# A nanobody against a MoaD/ThiS family protein

The surface covered by this nanobody (VHH) comprised strands near the N-terminus of a MoaD/ThiS family protein from Legionellaceae, an adjoining loop and part of a helix. Every structure and binding outcome described here was computed rather than measured.

Target sequence: MEVSVSFPGALNHLSNSFIVNDKIYWKELLSDVLKTKYKYLFEDDLPKDYILLYLNGIKIDTLNYIKLTDKDSLNILSAISGG

Starting nanobody: QVQLVETGGGLVQPGGSLRLSCAASGFTVSDYIMGWARQVPGKGLEWVSYITASGGTDYQSSVKGRFTISRDNAKSTVYLQMNSLKPEDTAVYYCARASSPVAAPRGPGGFAYWGQGTQVTVSS

Predicted complex (target, then binder):
């Protein structure tokens, strides 16, 4: 299967389509791709307060226990600061 | 030691067929994404096909419907069946294993182990 991920800001260079082994979770993919940079987006496996997750155009609050589906598109955004 | 050895290349006429074999050793072939890439004369490496641990496959658009990747886990061998060959398929073909058992970015950059390559020449 193949999925796509876009990463925000300085991590954008990691944005790509990924060939994945079937039956893995989003957390496993992101941990593998981000390596030590995982901590810049997530704390205790939850997105940091300023990080927004959109899976197939729908905002979600966590990727915990979400399995990959072929053609999934995950957009990870940094919220624009504002009062 | 991870080793990948390609065989089965050669000279074939347009419209012909070849079957490439990739003998793998030093790892369990069914645990990893395995793939084929090719070096076309005058161009960089391009991916051709991959097969995942569960047997899922995909192909570059230019070869879809003509090439078939497969795997025999008992023989630790990955195959590329190439049918309806065209002159533009002329290239050195490489077998490759992904660097991670989880995922690889699309393209050859996600693969860490490569064979020596086998020449395929399609010419009348």
């Amino acid at each position: 299967m193949e999925v796509s991920v876009s990463f925000p800001g300085a991590l954008n260079h990691l944005s790509n389509s990924f060939i994945v082994n079937d039956k893995i979770y989003w957390k496993e993919l992101l941990s593998d791709v981000l390596k030590t940079k995982y901590k810049y987006l997530f704390e205790d496996d939850l997105p940091k307060d300023y990080i927004l997750l959109y899976l197939n155009g729908i905002k979600i609050d966590t990727l915990n226990y979400i399995k990959l589906t072929d053609k999934d598109s995950l957009n990870i955004l940094s919220a624009i600061s504002g009062g | 030691q991870v080793q990948l050895v390609e065989t089965g290349g050669g000279l074939v006429q347009p419209g012909g067929s070849l079957r490439l074999s990739c003998a793998a050793s030093g790892f369990t072939v069914s645990d990893y994404i395995m793939g084929w890439a090719r070096q076309v004369p005058g161009k960089g490496l391009e991916w051709v096909s991959y097969i995942t641990a569960s047997g899922g496959t995909d192909y570059q658009s230019s070869v879809k419907g003509r090439f078939t990747i497969s795997r025999d886990n008992a023989k630790s061998t990955v195959y590329l069946q190439m049918n309806s060959l065209k002159p533009e398929d002329t290239a050195v073909y490489y077998c490759a294993r992904a660097s991670s058992p989880v995922a690889a970015p699309r393209g050859p950059g996600g693969f860490a182990y490569w064979g020596q390559g086998t020449q395929v020449t399609v010419s009348s």

Numbering is sequential along each chain and follows no antibody scheme. Each trial was made from, and compared with, the template: the best design up to that point.

## The CDRs around the target's strand and helix

Trial 1 introduced I33T/Y50F. In CDR1, Ile33 had rested against target Ile19, Val20 and Asn21, and in CDR2, Tyr50 against Ile19. The pair was predicted to weaken affinity greatly. The variant could not be placed reliably on the target. Reduced nonpolar contact at position 33 or loss of the tyrosine hydroxyl may have been responsible.

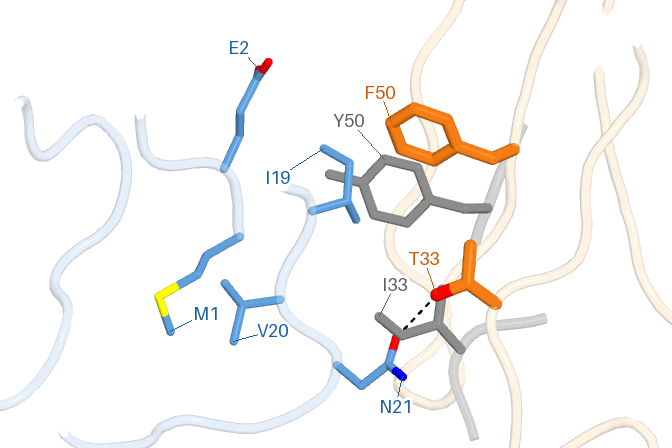
I33T/Y50F near target Ile19, Val20 and Asn21, with old side chains gray, new ones orange and target residues blue. Dashes in these pictures mark polar contacts in a single prediction; the description keeps to bonds found in a majority of the models.

Trial 2 made A103L/A104I in CDR3, where Ala103 had touched target Val20 and Ala104 had hydrogen-bonded to target Ile19, backbone to backbone. In the prediction, this seemed to hurt binding badly. No dependable binding arrangement emerged. Added bulk at either position might have held the backbones apart.

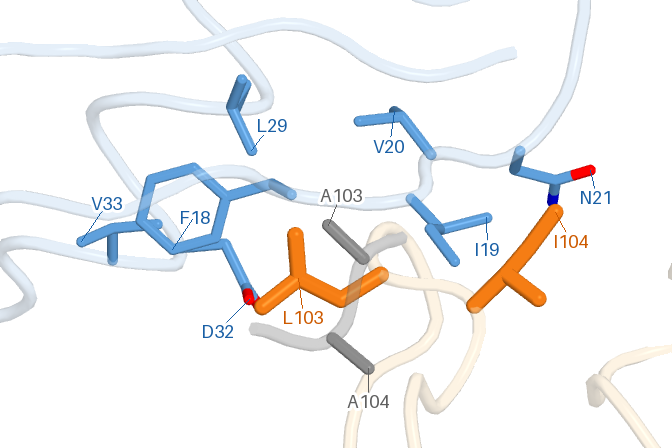
A103L/A104I beside target Phe18, Ile19, Val20 and Leu29.

Trial 3 tested S100I/P101G. Binder Ser100 had hydrogen-bonded to Asp32 on the target's helix, and Pro101 had made a backbone hydrogen bond with target Asn21. These mutations within CDR3 strongly disfavored predicted binding. Their contacts remained uncertain, but isoleucine lacks serine's hydroxyl, and glycine may have loosened the loop.

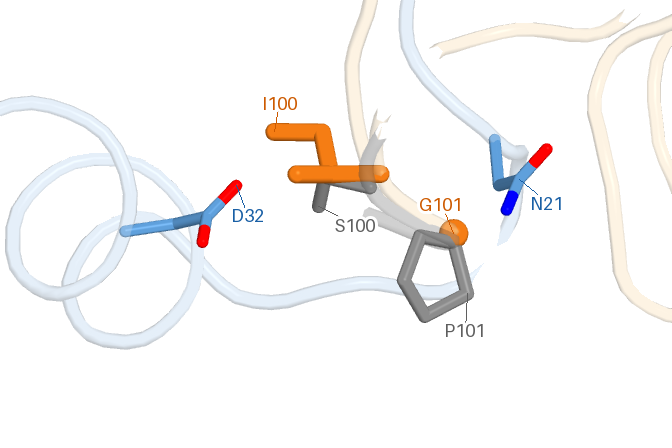
S100I/P101G with target Asn21 and Asp32.

Trial 4 combined D31T/P101L. Binder Asp31 had only grazed target Asn21, the partner of Pro101's backbone hydrogen bond. In summary, the direction of predicted binding was sharply downward. The complex was too uncertain to interpret. Losing proline's rigidity was a possible cause, inseparable here from the CDR1 change.

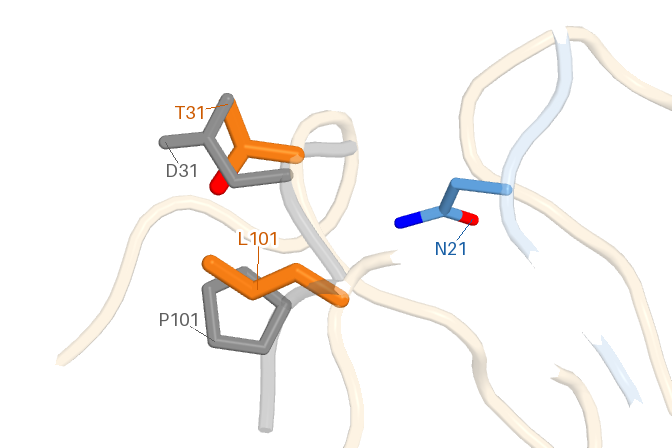
D31T/P101L laid onto the template's pose, near target Asn21.

Trial 5 made Y50M alone, replacing the binder ring that lay against target Ile19. The mutation weakened predicted affinity. Methionine's contacts could not be established. Because it is also hydrophobic, the loss suggested that tyrosine's flat, rigid shape or its hydroxyl mattered.

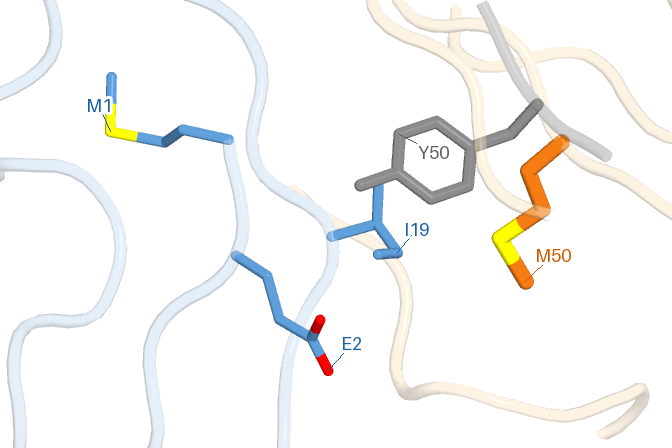
Y50M beside target Met1, Glu2 and Ile19.

Trial 6 tested R106K. Binder Arg106 had lain against target Glu2 and Ser17, forming a salt bridge with the former and a backbone hydrogen bond with the latter. The swap seemed to matter little for predicted binding, and the template was retained. Lys106 reproduced these contacts, suggesting that either long, positive side chain could serve.

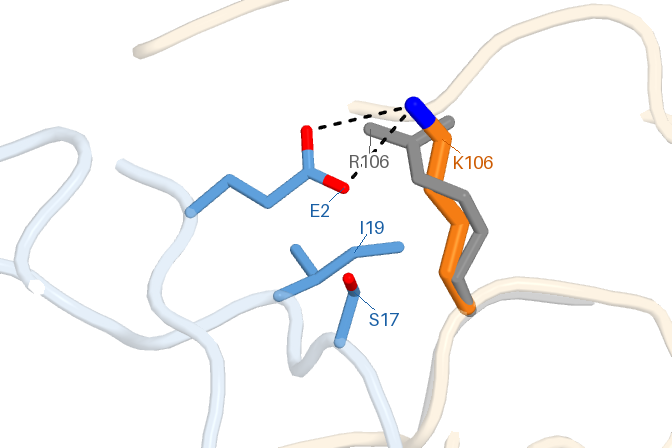
R106K with target Glu2, Ser17 and Ile19.

Trial 7 made S100P, at the binder serine hydrogen-bonded to target Asp32. This mutation within CDR3 heavily disfavored modelled binding. No trustworthy placement was found. Proline has neither a hydroxyl nor a backbone NH to donate to a carboxylate, and it may also have bent the loop.

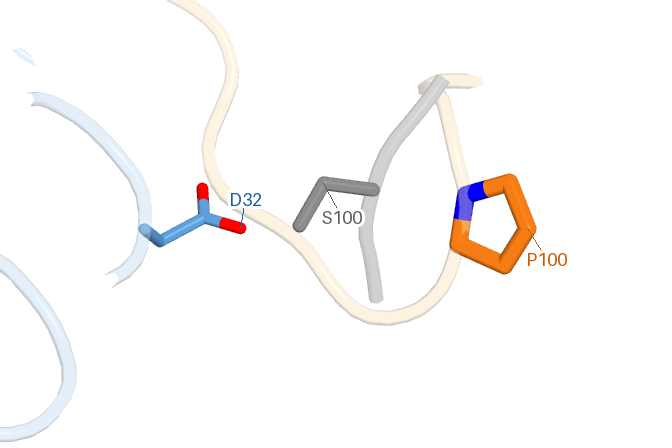
S100P overlaid on the template's pose, beside target Asp32.

Trial 8 introduced Y50R/V102K. Binder Tyr50 had touched target Ile19, while Val102 had paired its backbone with target Asn21 and leaned on Asp32. The direction for computed binding was steeply downward. The binding geometry was unresolved. Despite nearby acidic target residues, long charged side chains may have been poor substitutes for close nonpolar contact.

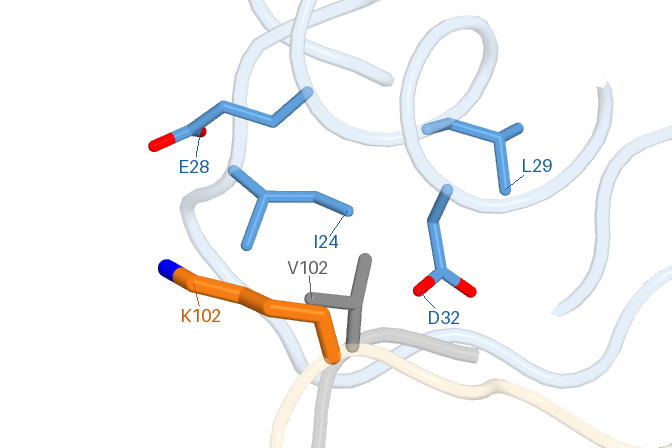
V102K laid onto the template's pose, among target Ile24, Glu28, Leu29 and Asp32.

Trial 9 tested V102L/A103L. Binder Val102 had met target Asn21 and Asp32, and Ala103 had met Val20. Predicted affinity weakened greatly. New contacts could not be assigned. Both positions stayed hydrophobic, so size or shape was the likelier problem. A103L also featured in trial 2, but was never isolated.

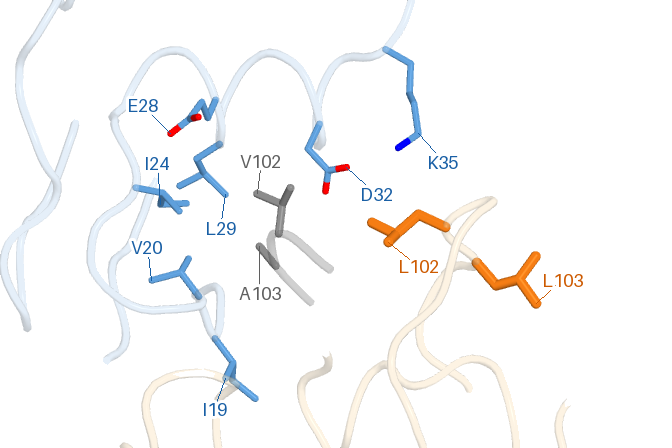
V102L/A103L on the template's pose, near target Val20, Ile24, Leu29 and Asp32.

Trial 10 made P101A/R106P. Binder Pro101 had bonded through the backbone to target Asn21, and Arg106 had engaged target Glu2 and Ser17. The pair seemed to hurt modelled binding. No convincing complex resulted. Proline at 106 removed both the charge and the backbone NH, a plausible cost, although Ala101 may have contributed.

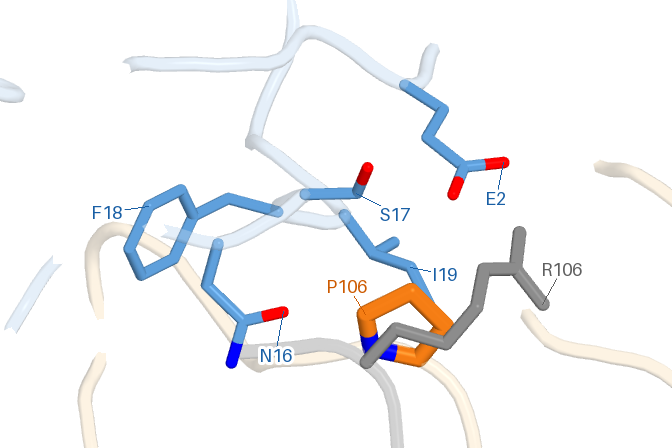
R106P beside target Glu2, Asn16, Ser17 and Phe18.

Trial 11 combined S100N/A104W, at binder residues that had hydrogen-bonded to target Asp32 and Ile19, respectively. These changes within the binding loop strongly disfavored predicted binding. The nanobody's position was left in doubt. Asparagine may have offered unsuitable bonding geometry, or tryptophan may have been too large. The starting design remained the template.

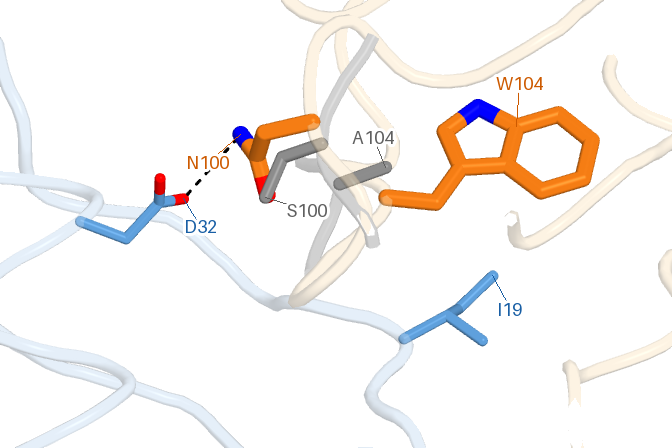
S100N/A104W with target Ile19 and Asp32.

## CDR2 and CDR1 at the target's loop

Trial 12 introduced T52I/A53S in CDR2. Thr52 had touched target Asn21, and Ala53 had made a backbone hydrogen bond to it. The direction of predicted binding was upward, and this variant became the template. Ile52 lay against target Asp22, while Ser53 kept the backbone bond and added hydrogen bonding to Asn21. A small hydroxyl plausibly suited that polar amide, though neither mutation was tested alone.

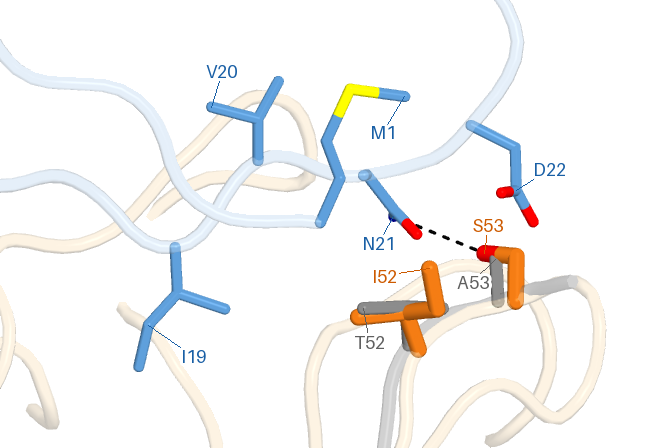
T52I/A53S near target Val20, Asn21 and Asp22.

Trial 13 tested D31H/I33Y. In this template, binder Asp31 had a backbone hydrogen bond to target Asn21, and Ile33 touched target Ile19 and Asn21. The pair was predicted to weaken affinity severely. The model gave no reliable contacts. An aromatic ring at 33 might have crowded the strand, but an effect of His31 could not be excluded.

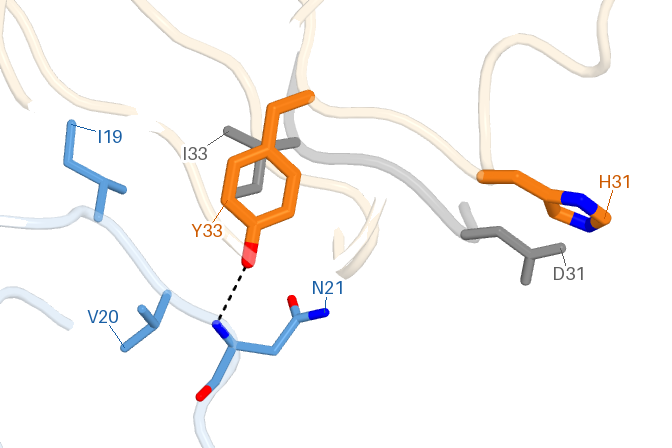
D31H/I33Y beside target Ile19, Val20 and Asn21.

## The patch around target Glu2 and Ile19

Trial 14 made D58L in CDR2, where Asp58 had sat near the similarly charged target Glu2. The mutation seemed to help computed binding and was carried forward. Leu58 settled against target Ile19. It probably both relieved charge repulsion and extended the nonpolar cover over that isoleucine.

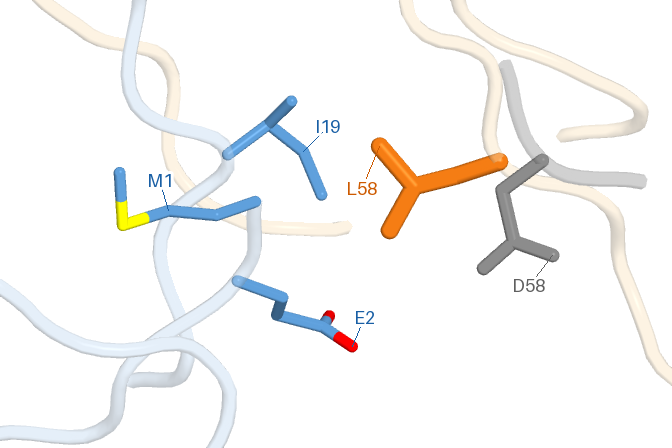
D58L with target Met1, Glu2 and Ile19.

Trial 15 combined A104V/R106K. Binder Ala104 had paired with the backbone of target Ile19, and Arg106 had held target Glu2 and Ser17. These mutations within CDR3 favored predicted binding, and both entered the template. The backbone bonds and salt bridge persisted, and both new side chains touched Ile19. Since R106K alone had been about neutral, valine's modest extra bulk was the likelier contributor, although lysine might have behaved differently in this setting.

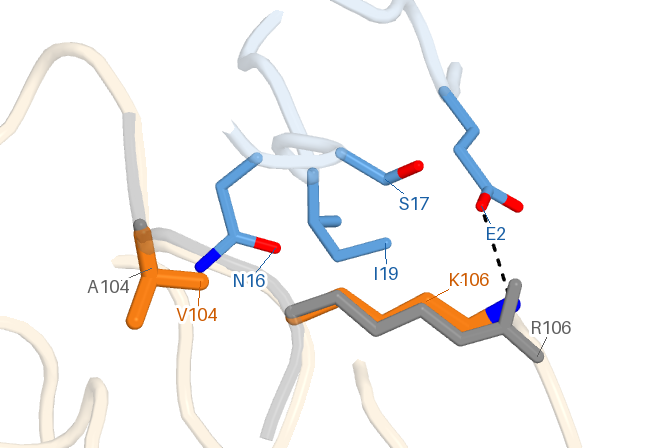
A104V/R106K near target Glu2, Ser17 and Ile19.

Trial 16 introduced I33F/Y50D. Binder Ile33 had contacted target Ile19, Val20 and Asn21, with Tyr50 also against Ile19. In summary, predicted binding moved far downward. No credible arrangement was obtained. Aspartate would have put a charge beside a hydrophobic side chain, and phenylalanine may not have fitted isoleucine's space.

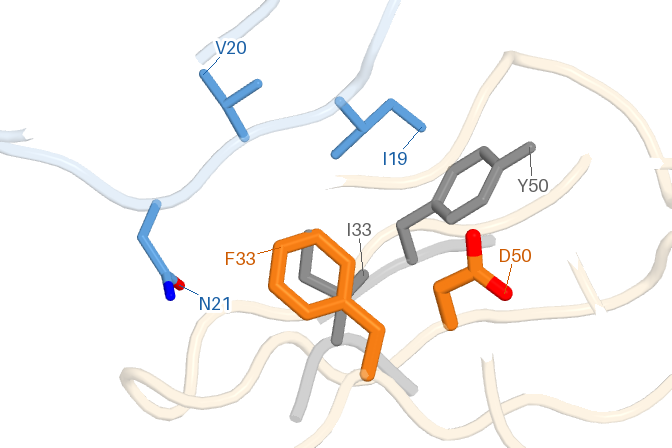
I33F/Y50D beside target Ile19, Val20 and Asn21.

Trial 17 tested V104I/K106P. Binder Val104 had touched target Ile19 and bonded to its backbone, while Lys106 had engaged target Glu2, Ser17 and Ile19. The pair greatly weakened predicted affinity and was not kept. Ile104 retained the backbone bond but lost its close fit against Ile19. Pro106 merely touched Ser17, without the salt bridge or backbone bond. These losses probably outweighed a new contact between binder Ser54 and target Asp22.

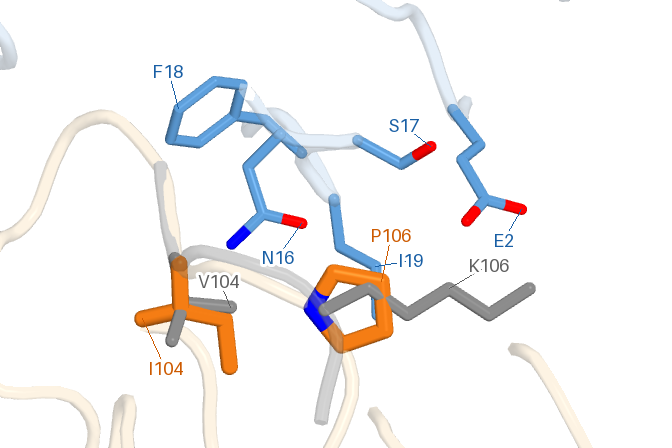
V104I/K106P with target Glu2, Ser17, Phe18 and Ile19.

## The whole interface

The best design carried T52I/A53S/D58L/A104V/R106K. Its predicted binding was far better than that of the starting nanobody, and its interface was modelled with moderate confidence.

Final nanobody: QVQLVETGGGLVQPGGSLRLSCAASGFTVSDYIMGWARQVPGKGLEWVSYIISSGGTLYQSSVKGRFTISRDNAKSTVYLQMNSLKPEDTAVYYCARASSPVAVPKGPGGFAYWGQGTQVTVSS

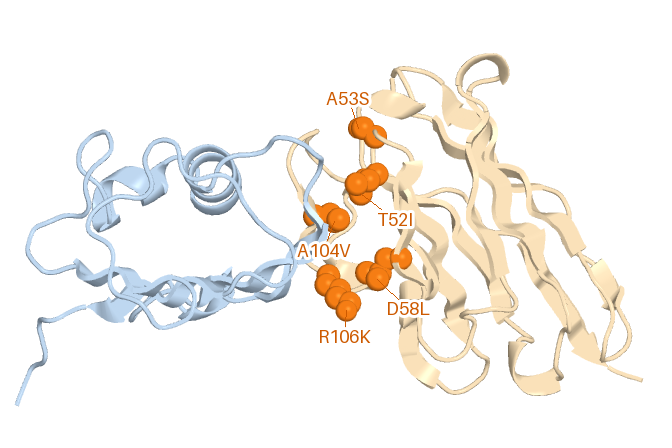
The final complex, with the target pale blue, the binder pale orange and side chains that differ from the start as orange spheres.

The predictions favored a CDR3 running along the target, with binder positions 102, 104 and 106 bonded backbone to backbone with target Asn21, Ile19 and Ser17. They also favored hydrophobic cover over target Ile19, supplied by binder Ile33, Tyr50, Leu58 and Val104. Around this core, the preferred polar partners were lysine or arginine at 106 for target Glu2, and serines at 53, 54 and 100 for target Asn21, Asp22 and Asp32.

Single mutations argued for leucine over aspartate at binder position 58, tyrosine over methionine at 50, and serine over proline at 100. On the less specific evidence of paired mutations, the predictions favored keeping Ile33 and Pro101, using compact side chains at 102 to 104, and avoiding charge at 50 or proline at 106.